# Editing a nanobody against carbonic anhydrase

Target, carbonic anhydrase: MNELNHLLENNRAWADRINREDPEFFAKLSTQQSPEYLWIGCSDSRVPANQIIDMAPGEVFVHRNIANVVVHTDLNCLSVIQFAVDVLKVKHILVVGHYGCGGVFASLTQKRMGLVDNWIRHVTDVADKHEACLHQAGDLSVQHARLCELNVLEQVVNVCRTTIVRDAWDRGQDLRVHGWVYSLRDGRAHDLRMSVDRADILQERYDAALAQIQADHSER

Starting nanobody: DVQLVESGGGLVQAGGSLRLSCAASGFTISDQGMYWGRQAPGKGREWVSGISRDGRFTAYASSVKGRFTISRDNAKNTLYLQMNNLKPEDTALYYCVKVSDNFSIGGDPTDDDLYWGQGTQVTVSS

Backbone model:
Amino acid sequence: MNELNHLLENNRAWADRINREDPEFFAKLSTQQSPEYLWIGCSDSRVPANQIIDMAPGEVFVHRNIANVVVHTDLNCLSVIQFAVDVLKVKHILVVGHYGCGGVFASLTQKRMGLVDNWIRHVTDVADKHEACLHQAGDLSVQHARLCELNVLEQVVNVCRTTIVRDAWDRGQDLRVHGWVYSLRDGRAHDLRMSVDRADILQERYDAALAQIQADHSER
Amino acid sequence: DVQLVESGGGLVQAGGSLRLSCAASGFTISDQGMYWGRQAPGKGREWVSGISRDGRFTAYASSVKGRFTISRDNAKNTLYLQMNNLKPEDTALYYCVKVSDNFSIGGDPTDDDLYWGQGTQVTVSS
């Protein structure tokens, strides 16, 4: 007996349901891919892109890694960004973190975890950059939530500074980069108001979003 | 086995000072950040202060900032809390806190991801 047969049965039922609602769905899907969105999110199993924003297969191009990090030497992430921007011509890149992120918590508490420490070092670098703000009066749970937000903010900056995005804007491509943080407590995404559609407003949008993060946690 | 043993508590008049110590065994405190927490009578546990692995970064609850100083001696595997200008509202059981050995990056951090020691009582009289 195949121990995963229940998953194949679930898949069959799902496909049958889709076919009943739209008989042409899979035929159209097999001949085209034209998503308007690239999702860069966390690998956390509770943060599935399409389901969170109620979108069907084919509507969202997806990359996920631990702590939704964008590294300028990470060929895996950069290849996804390039294909989305240059080939698929997505109009929006969404960098989506989440509150309660274990990778962000490990970075905040500096718990040694092994090999993965090399990857989450990028989050630790964010914490070091913002250490005064991050560690200003507040308990560990507040610090954790703030670092989740600051990490997304900095990864949006990293996306905007890739050659891929800069070249797209230089040629006049309609492209915008956003930062969201998803809450596992209520299933809602929160917009950090860090939307950038051209290189010359990046610093202004970053400064405004950073100020908002600082003000929100000061109030609790 | 992991143990966190706090000491240095006692009865002190308002305005006084105490120095708490936390002797750690079963792990090396230099492998992570360390924290102090407290629980006042009839209240839940609250975070008091934190310190990075090498001691370069410290953080404090607003109620104690400027009066308490966290420090660590990694060579002695010991965490400290210097408490000055103590107030009656500082009366609590004080705990040394570490990240639990059960913590996993794949999970959502919870109270079970923190290990709290036995505690030492601090009582501040008016």
């Amino acid at each position: 007996m195949n121990e995963l047969n229940h998953l194949l049965e679930n898949n069959r039922a799902w496909a049958d349901r889709i076919n009943r609602e739209d008989p042409e769905f899979f035929a159209k899907l097999s001949t085209q891919q034209s998503p308007e969105y690239l999702w860069i999110g966390c690998s956390d199993s509770r943060v599935p892109a399409n389901q969170i924003i109620d979108m069907a297969p084919g509507e969202v191009f997806v990359h996920r890694n631990i702590a939704n990090v964008v590294v300028h030497t990470d060929l895996n992430c950069l290849s996804v960004i390039q294909f989305a921007v240059d080939v698929l011509k997505v109009k929006h890149i969404l960098v989506v973190g989440h509150y309660g992120c274990g990778g962000v918590f490990a970075s905040l508490t500096q718990k040694r975890m092994g090999l993965v420490d090399n990857w989450i070092r990028h989050v630790t670098d964010v914490a070091d950059k913002h250490e005064a703000c991050l560690h200003q009066a507040g308990d560990l749970s507040v610090q954790h939530a703030r670092l989740c937000e600051l990490n997304v903010l900095e990864q949006v900056v990293n996306v905007c500074r890739t050659t891929i995005v800069r070249d797209a804007w230089d040629r006049g491509q309609d492209l915008r980069v956003h930062g969201w943080v998803y809450s596992l407590r209520d299933g809602r995404a929160h917009d950090l108001r860090m939307s950038v559609d051209r290189a010359d407003i990046l610093q202004e949008r970053y400064d405004a979003a950073l100020a908002q993060i600082q003000a929100d946690h000061s109030e609790r | 086995d992991v143990q966190l043993v706090e000491s240095g508590g006692g009865l002190v008049q308002a305005g006084g000072s105490l120095r708490l110590s936390c002797a750690a065994s079963g792990f090396t405190i230099s492998d992570q950040g360390m924290y102090w927490g407290r629980q006042a009578p009839g209240k839940g546990r609250e975070w008091v202060s934190g310190i990075s692995r090498d001691g370069r970064f410290t953080a404090y609850a607003s109620s104690v900032k400027g009066r308490f100083t966290i420090s660590r001696d990694n060579a002695k595997n010991t965490l400290y809390l210097q408490m000055n200008n103590l107030k009656p509202e500082d009366t609590a059981l004080y705990y040394c806190v570490k990240v639990s050995d059960n913590f996993s990056i794949g999970g959502d951090p919870t109270d079970d991801d923190l290990y709290w020691g036995q505690g030492t009582q601090v009582t501040v009289s008016s």

The site centres on target residues Gly102 to Met113, flanked by Arg46 and the stretch from Glu131 to His144. Numbering is sequential along each chain, not by an antibody scheme. Each trial edits the parent sequence, meaning the best binder so far. All structures and outcomes are model predictions, and experiments might disagree.

## Around the target's Lys111

Q: Does Q32E/V99I/P109I affect how the binder binds the target?

A: It seems to: predicted binding weakens sharply. In the parent sequence, Gln32 and Val99 rest against target Lys111, and Pro109 against target Phe105 and His144. The variant cannot be placed reliably, so contacts cannot assign blame.

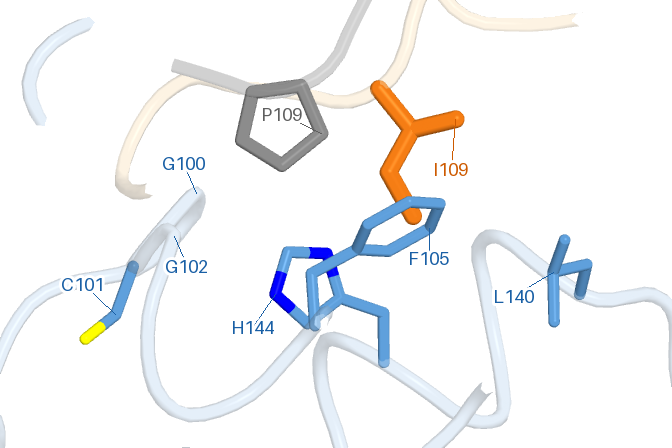
P109I overlaid on the earlier pose near target Phe105 and His144, with the old side chain gray, the new orange and target residues blue. Here and below, any dashes link polar atoms that lie close in one sampled model; a bond that most other predictions lack is treated as absent in the text.

Q: What does Q32E/T58I do to binding?

A: It weakens predicted binding. Binder Glu32 gains a salt bridge to target Lys111, and the Ile58 backbone hydrogen-bonds to target His135, but binder Ala59 loses its packing on that histidine. The new polar contacts may not repay the cost of shedding water.

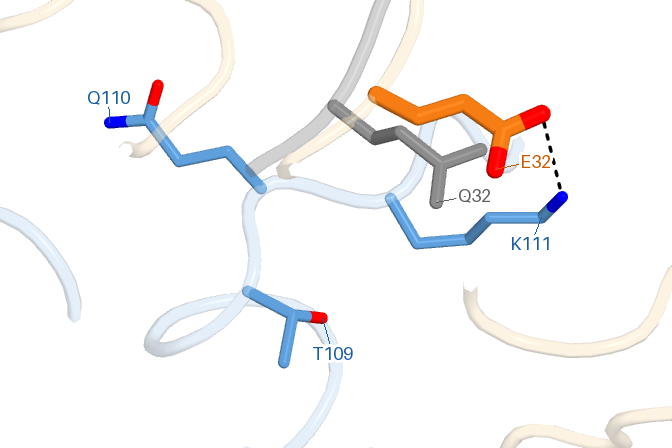
Q32E beside target Thr109, Gln110 and Lys111.

Q: What consequence does R53K/S100R/F103I have for binding?

A: Little; predicted binding is about unchanged, though the pose shifts. Binder position 53 loses its hydrogen bonds to target Gln110, Arg100 finds no steady partner, and Ile103 moves toward target Thr109 and Lys111. Binder Asp31 releases target Arg112, perhaps offset by new CDR2 packing on target Ala132 and His135.

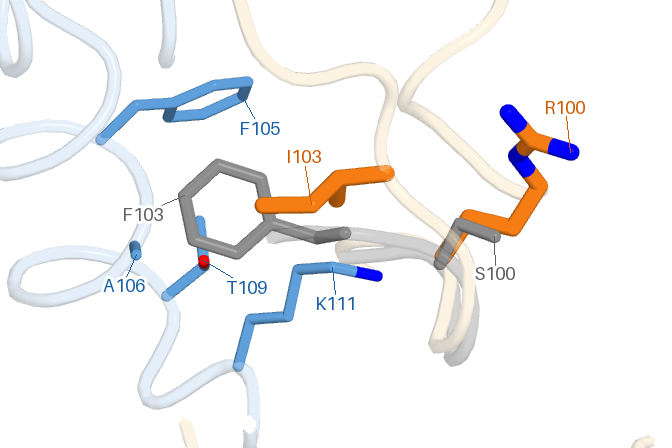
F103I and S100R near target Phe105 and Lys111, with the old binder overlaid on the new pose.

Q: Would V99L/G106A make the binder better?

A: Probably not; it looks far worse in the model. Binder Val99 fits against target Thr109 and Lys111, while Gly106 grazes target Asp44. The variant has no dependable pose, but a second setback involving Val99 hints that larger side chains fit poorly there.

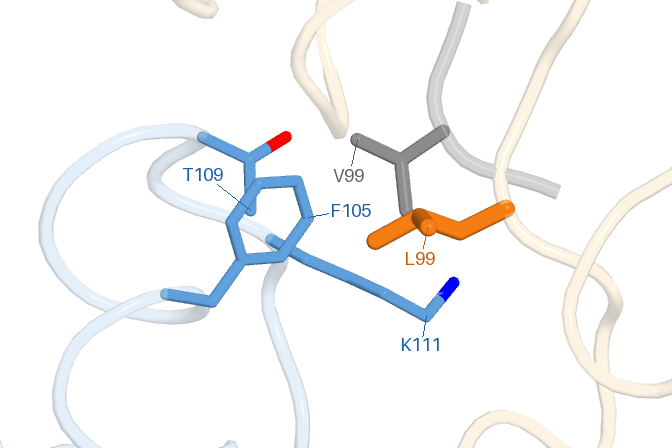
V99L beside target Phe105, Thr109 and Lys111.

## The target's Thr109, His135 and His144

Q: Does G33T/F57W/P109I affect binding?

A: It seems to: predicted binding improves, and all three edits enter the parent sequence. Binder Thr33 keeps glycine's backbone hydrogen bond with target Thr109, adding packing and a hydroxyl bond to that residue's backbone. Trp57 offers target Glu131 and His135 a broader ring, while Ile109 retains target Phe105 and His144 but leaves Gly100 and Gly102. Thr33 plausibly helps, though no edit is isolated.

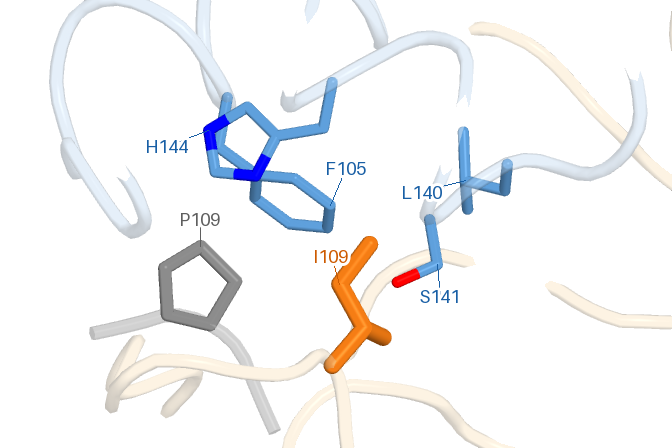
P109I near target Phe105, Leu140 and His144, with the old binder overlaid on the new pose.

Q: What does W57F/L114F do to binding?

A: It weakens modelled binding. Binder Phe57 keeps tryptophan's partners, and Phe114 presses on target Phe105 and Leu140, which leucine only brushed. However, binder Trp47 loses target Gly138 and Asp139, so the added bulk may displace neighbouring framework contacts.

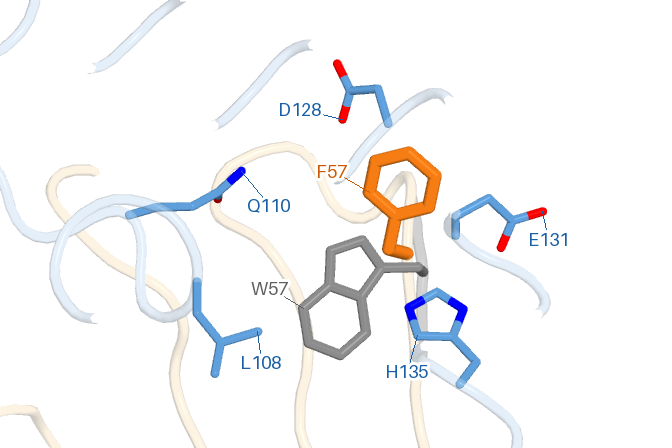
W57F beside target Asp128, Glu131 and His135.

Q: What consequence does W57F/G106A have for binding?

A: Predicted binding becomes weaker. Binder Phe57 still meets target Glu131 and His135, and the Ala106 backbone gains a hydrogen bond to target Arg46. Losses elsewhere may matter more: binder Asp31's backbone bond with target Arg112, and binder Arg56's salt bridge to target Asp128.

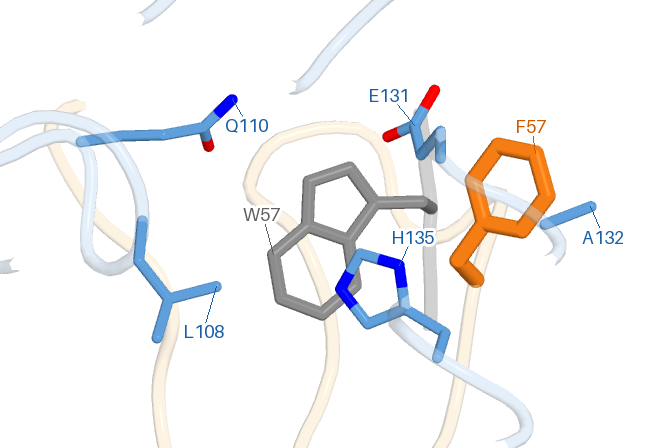
W57F beside target Glu131, Ala132 and His135.

Q: Would D54L/T58I make the binder better?

A: Probably not; the prediction is much worse. Binder position 54 has no steady contact before or after, so leucine may leave a greasy group exposed. Backbone hydrogen bonds also disappear between binder position 58 and target His135, and between binder Asp31 and target Arg112.

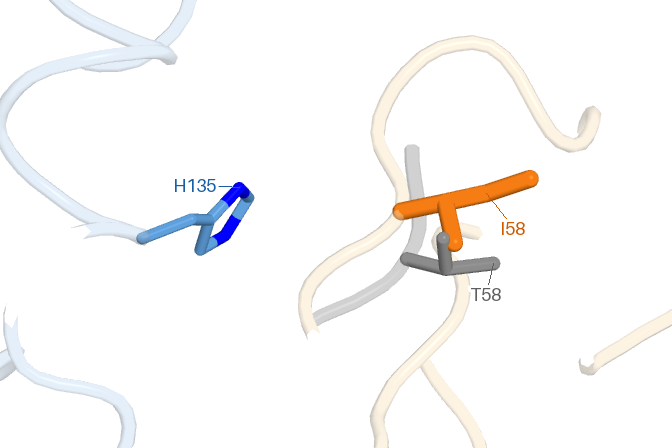
T58I beside target His135.

## The target's Arg46 and Phe105

Q: Does W57F/D108V affect binding?

A: It doesn't appear to, in the model. Binder Asp108 only skims target Arg185, whereas valine settles against target Arg46, Gly100 and Leu184. That packing may balance the smaller ring at binder position 57 and lost CDR2 bonds to target Asp128 and His135. Neither edit is kept.

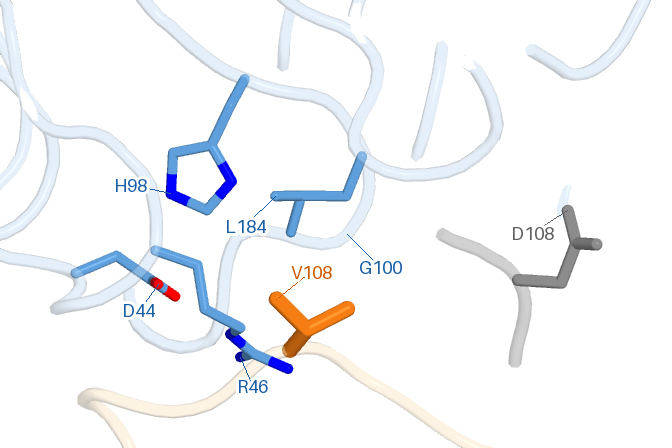
D108V near target Arg46, Gly100 and Leu184, with the old binder overlaid on the new pose.

Q: What does F103Y/I105L do to binding?

A: It weakens predicted binding. Binder Phe103 covers target Gly102, Phe105, Ala106 and Met113, but tyrosine keeps only Phe105, suggesting that its hydroxyl suits this nonpolar patch poorly. Binder Leu105, like the isoleucine it replaces, makes only glancing contact.

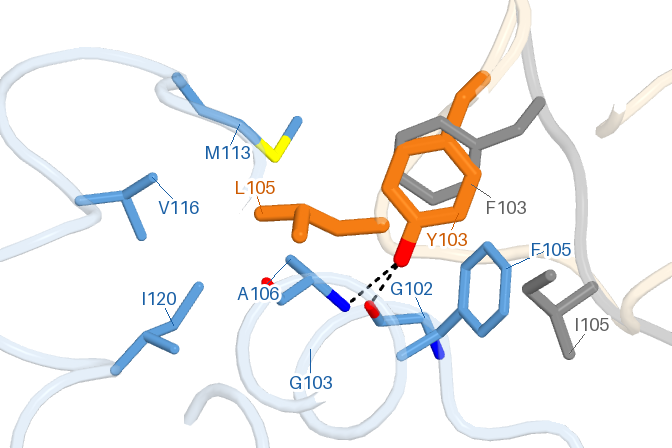
I105L and F103Y near target Phe105, Ala106 and Met113, with the old binder overlaid on the new pose.

## Charged edges and neighbouring surfaces

Q: What consequence does R56K/T58I/V99L have for binding?

A: Predicted binding becomes far weaker. In the parent sequence, Arg56 pairs with target Asp128 and Glu131, Thr58 bonds to target His135, and Val99 nestles among target Phe105, Thr109 and Lys111. No trustworthy pose emerges, though T58I and V99L both appear in earlier setbacks.

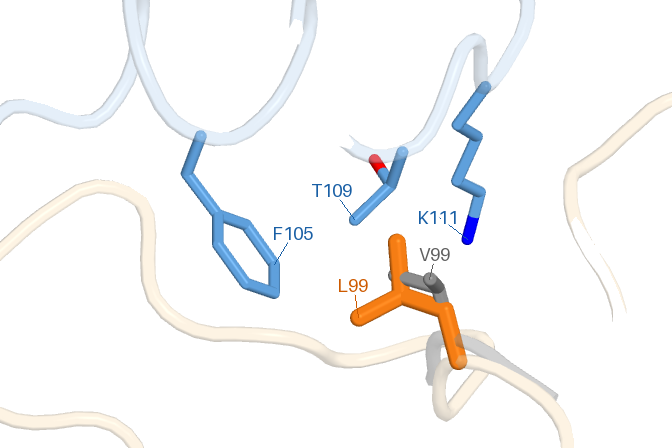
V99L among target Phe105, Thr109 and Lys111.

Q: Would W57Q/D101Y/G106D make the binder better?

A: Probably not; it is predicted to be far worse. Binder Gln57 loses the ring's contact with target His135, and Tyr101 replaces a salt bridge to target Lys111 with packing. Binder Phe103 also leaves target Phe105. Asp106's new salt bridge to target Arg46 apparently cannot compensate.

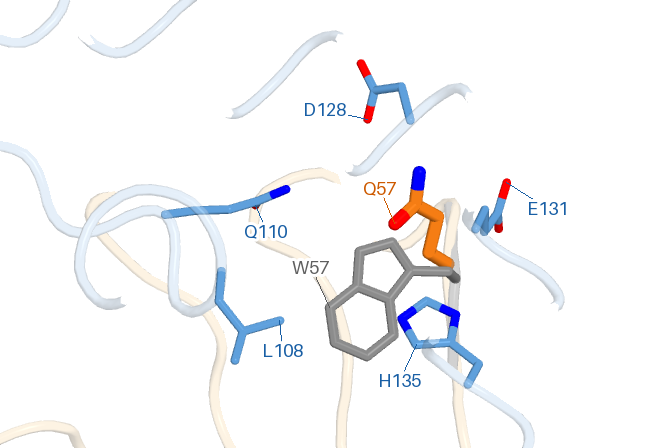
W57Q beside target Glu131 and His135.

Q: Does A59H/S100Y/I109Y affect binding?

A: It seems to: computed binding weakens greatly. Binder Ala59 and Ser100 touch the target only lightly, while Ile109 lies against target Phe105 and His144. Three larger rings may crowd the interface, but without a reliable pose this remains a guess.

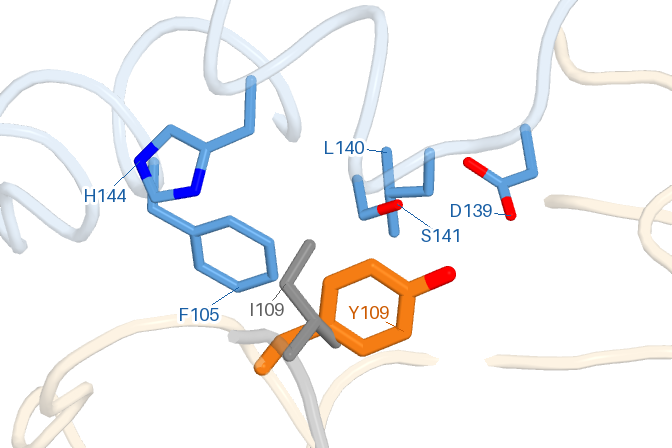
I109Y beside target Phe105, Leu140 and His144.

Q: What does R56Y/K98D/G107Y do to binding?

A: It greatly weakens predicted binding. Binder Asp98 turns a like-charge encounter with target Lys111 into a salt bridge, and Tyr107 reaches target Tyr99 and Arg185. The costs may be greater: position 56 loses its salt bridges, backbone bonds to target Arg112 and His135 vanish, and binder Ile109 leaves target His144.

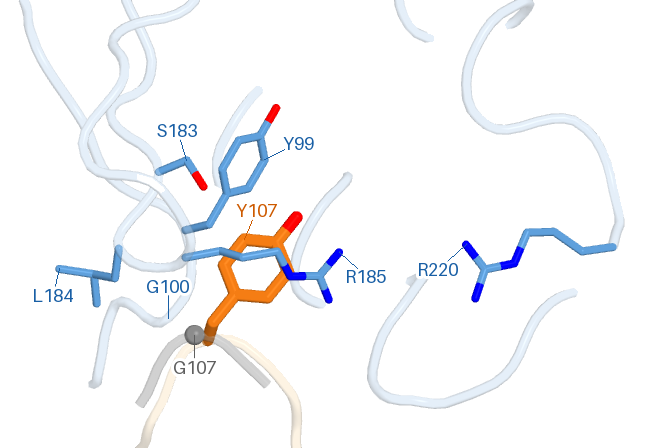
G107Y beside target Tyr99, Gly100 and Arg185.

Q: What consequence does S30N/A59G/I105L have for binding?

A: Essentially none is predicted, and the parent sequence stays. Binder positions 30 and 59 remain marginal. Leu105 gains packing on target Gly102 and a backbone bond to target Arg46, while binder Thr58 switches from target His135 to Gln136. The contacts do not explain why these gains bring no benefit.

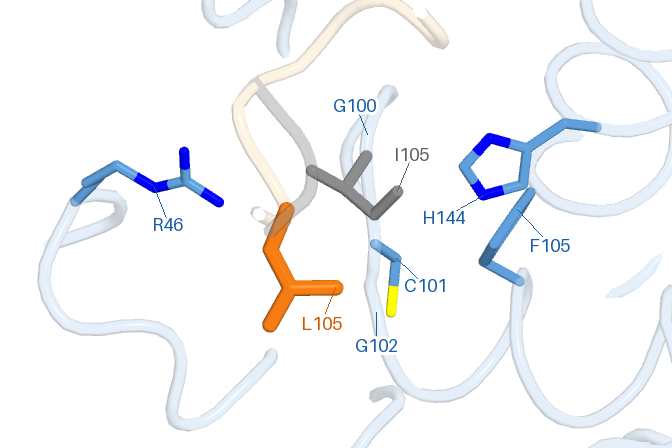
I105L beside target Arg46, Cys101 and Gly102.

Q: Would R56K/G106A make the binder better?

A: Probably, yes; predicted binding improves, and both edits are kept. Binder Lys56 gives up arginine's salt bridges to target Asp128 and Glu131, Ala106 only brushes target Asp44 and Arg46, and Thr58 loses its bond to target His135. These contacts do not explain the improvement.

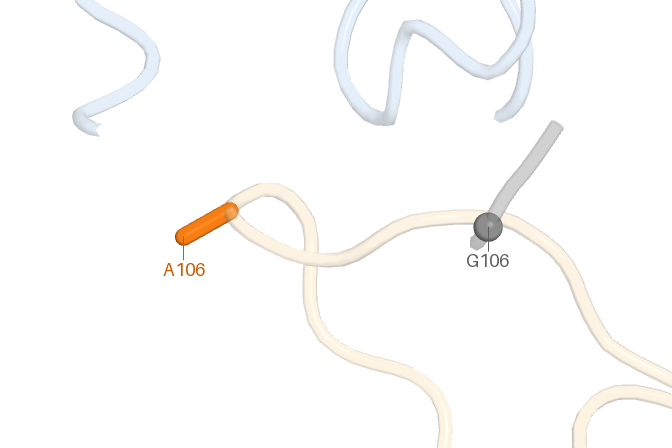
G106A, with the old binder overlaid on the new pose and no target residue near enough to draw.

## The whole interface

The best design overall carries G33T/R56K/F57W/G106A/P109I: DVQLVESGGGLVQAGGSLRLSCAASGFTISDQTMYWGRQAPGKGREWVSGISRDGKWTAYASSVKGRFTISRDNAKNTLYLQMNNLKPEDTALYYCVKVSDNFSIAGDITDDDLYWGQGTQVTVSS

Its predicted binding is far better than the starting nanobody's, with moderate confidence in the modelled interface.

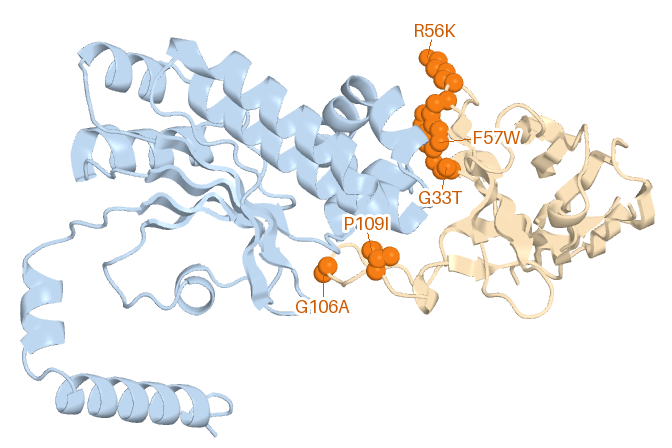
The final complex, with the target pale blue, the binder pale orange and side chains that differ from the start as orange spheres.

The predictions favor a binder that hydrogen-bonds along the target's Thr109 to Arg112, using binder Thr33, Arg53 and Asp31. Acidic side chains at binder positions 31 and 101 complement target Arg112 and Lys111, respectively.

They also favor well-fitted nonpolar side chains: binder Val99, Phe103 and Ile109 around target Phe105, binder Ile105 against target Met113, Val116 and Ile120, and binder Tyr35, Trp47 and Leu114 around target Leu140. An aromatic ring at binder position 57, preferably tryptophan, covers target Glu131 and His135.

Variants that enlarge binder Val99, put isoleucine at 58 or add a hydroxyl to Phe103 all fare worse in the model, although each carries other edits too. New salt bridges bring no predicted gain where existing packing or backbone bonds are lost alongside them.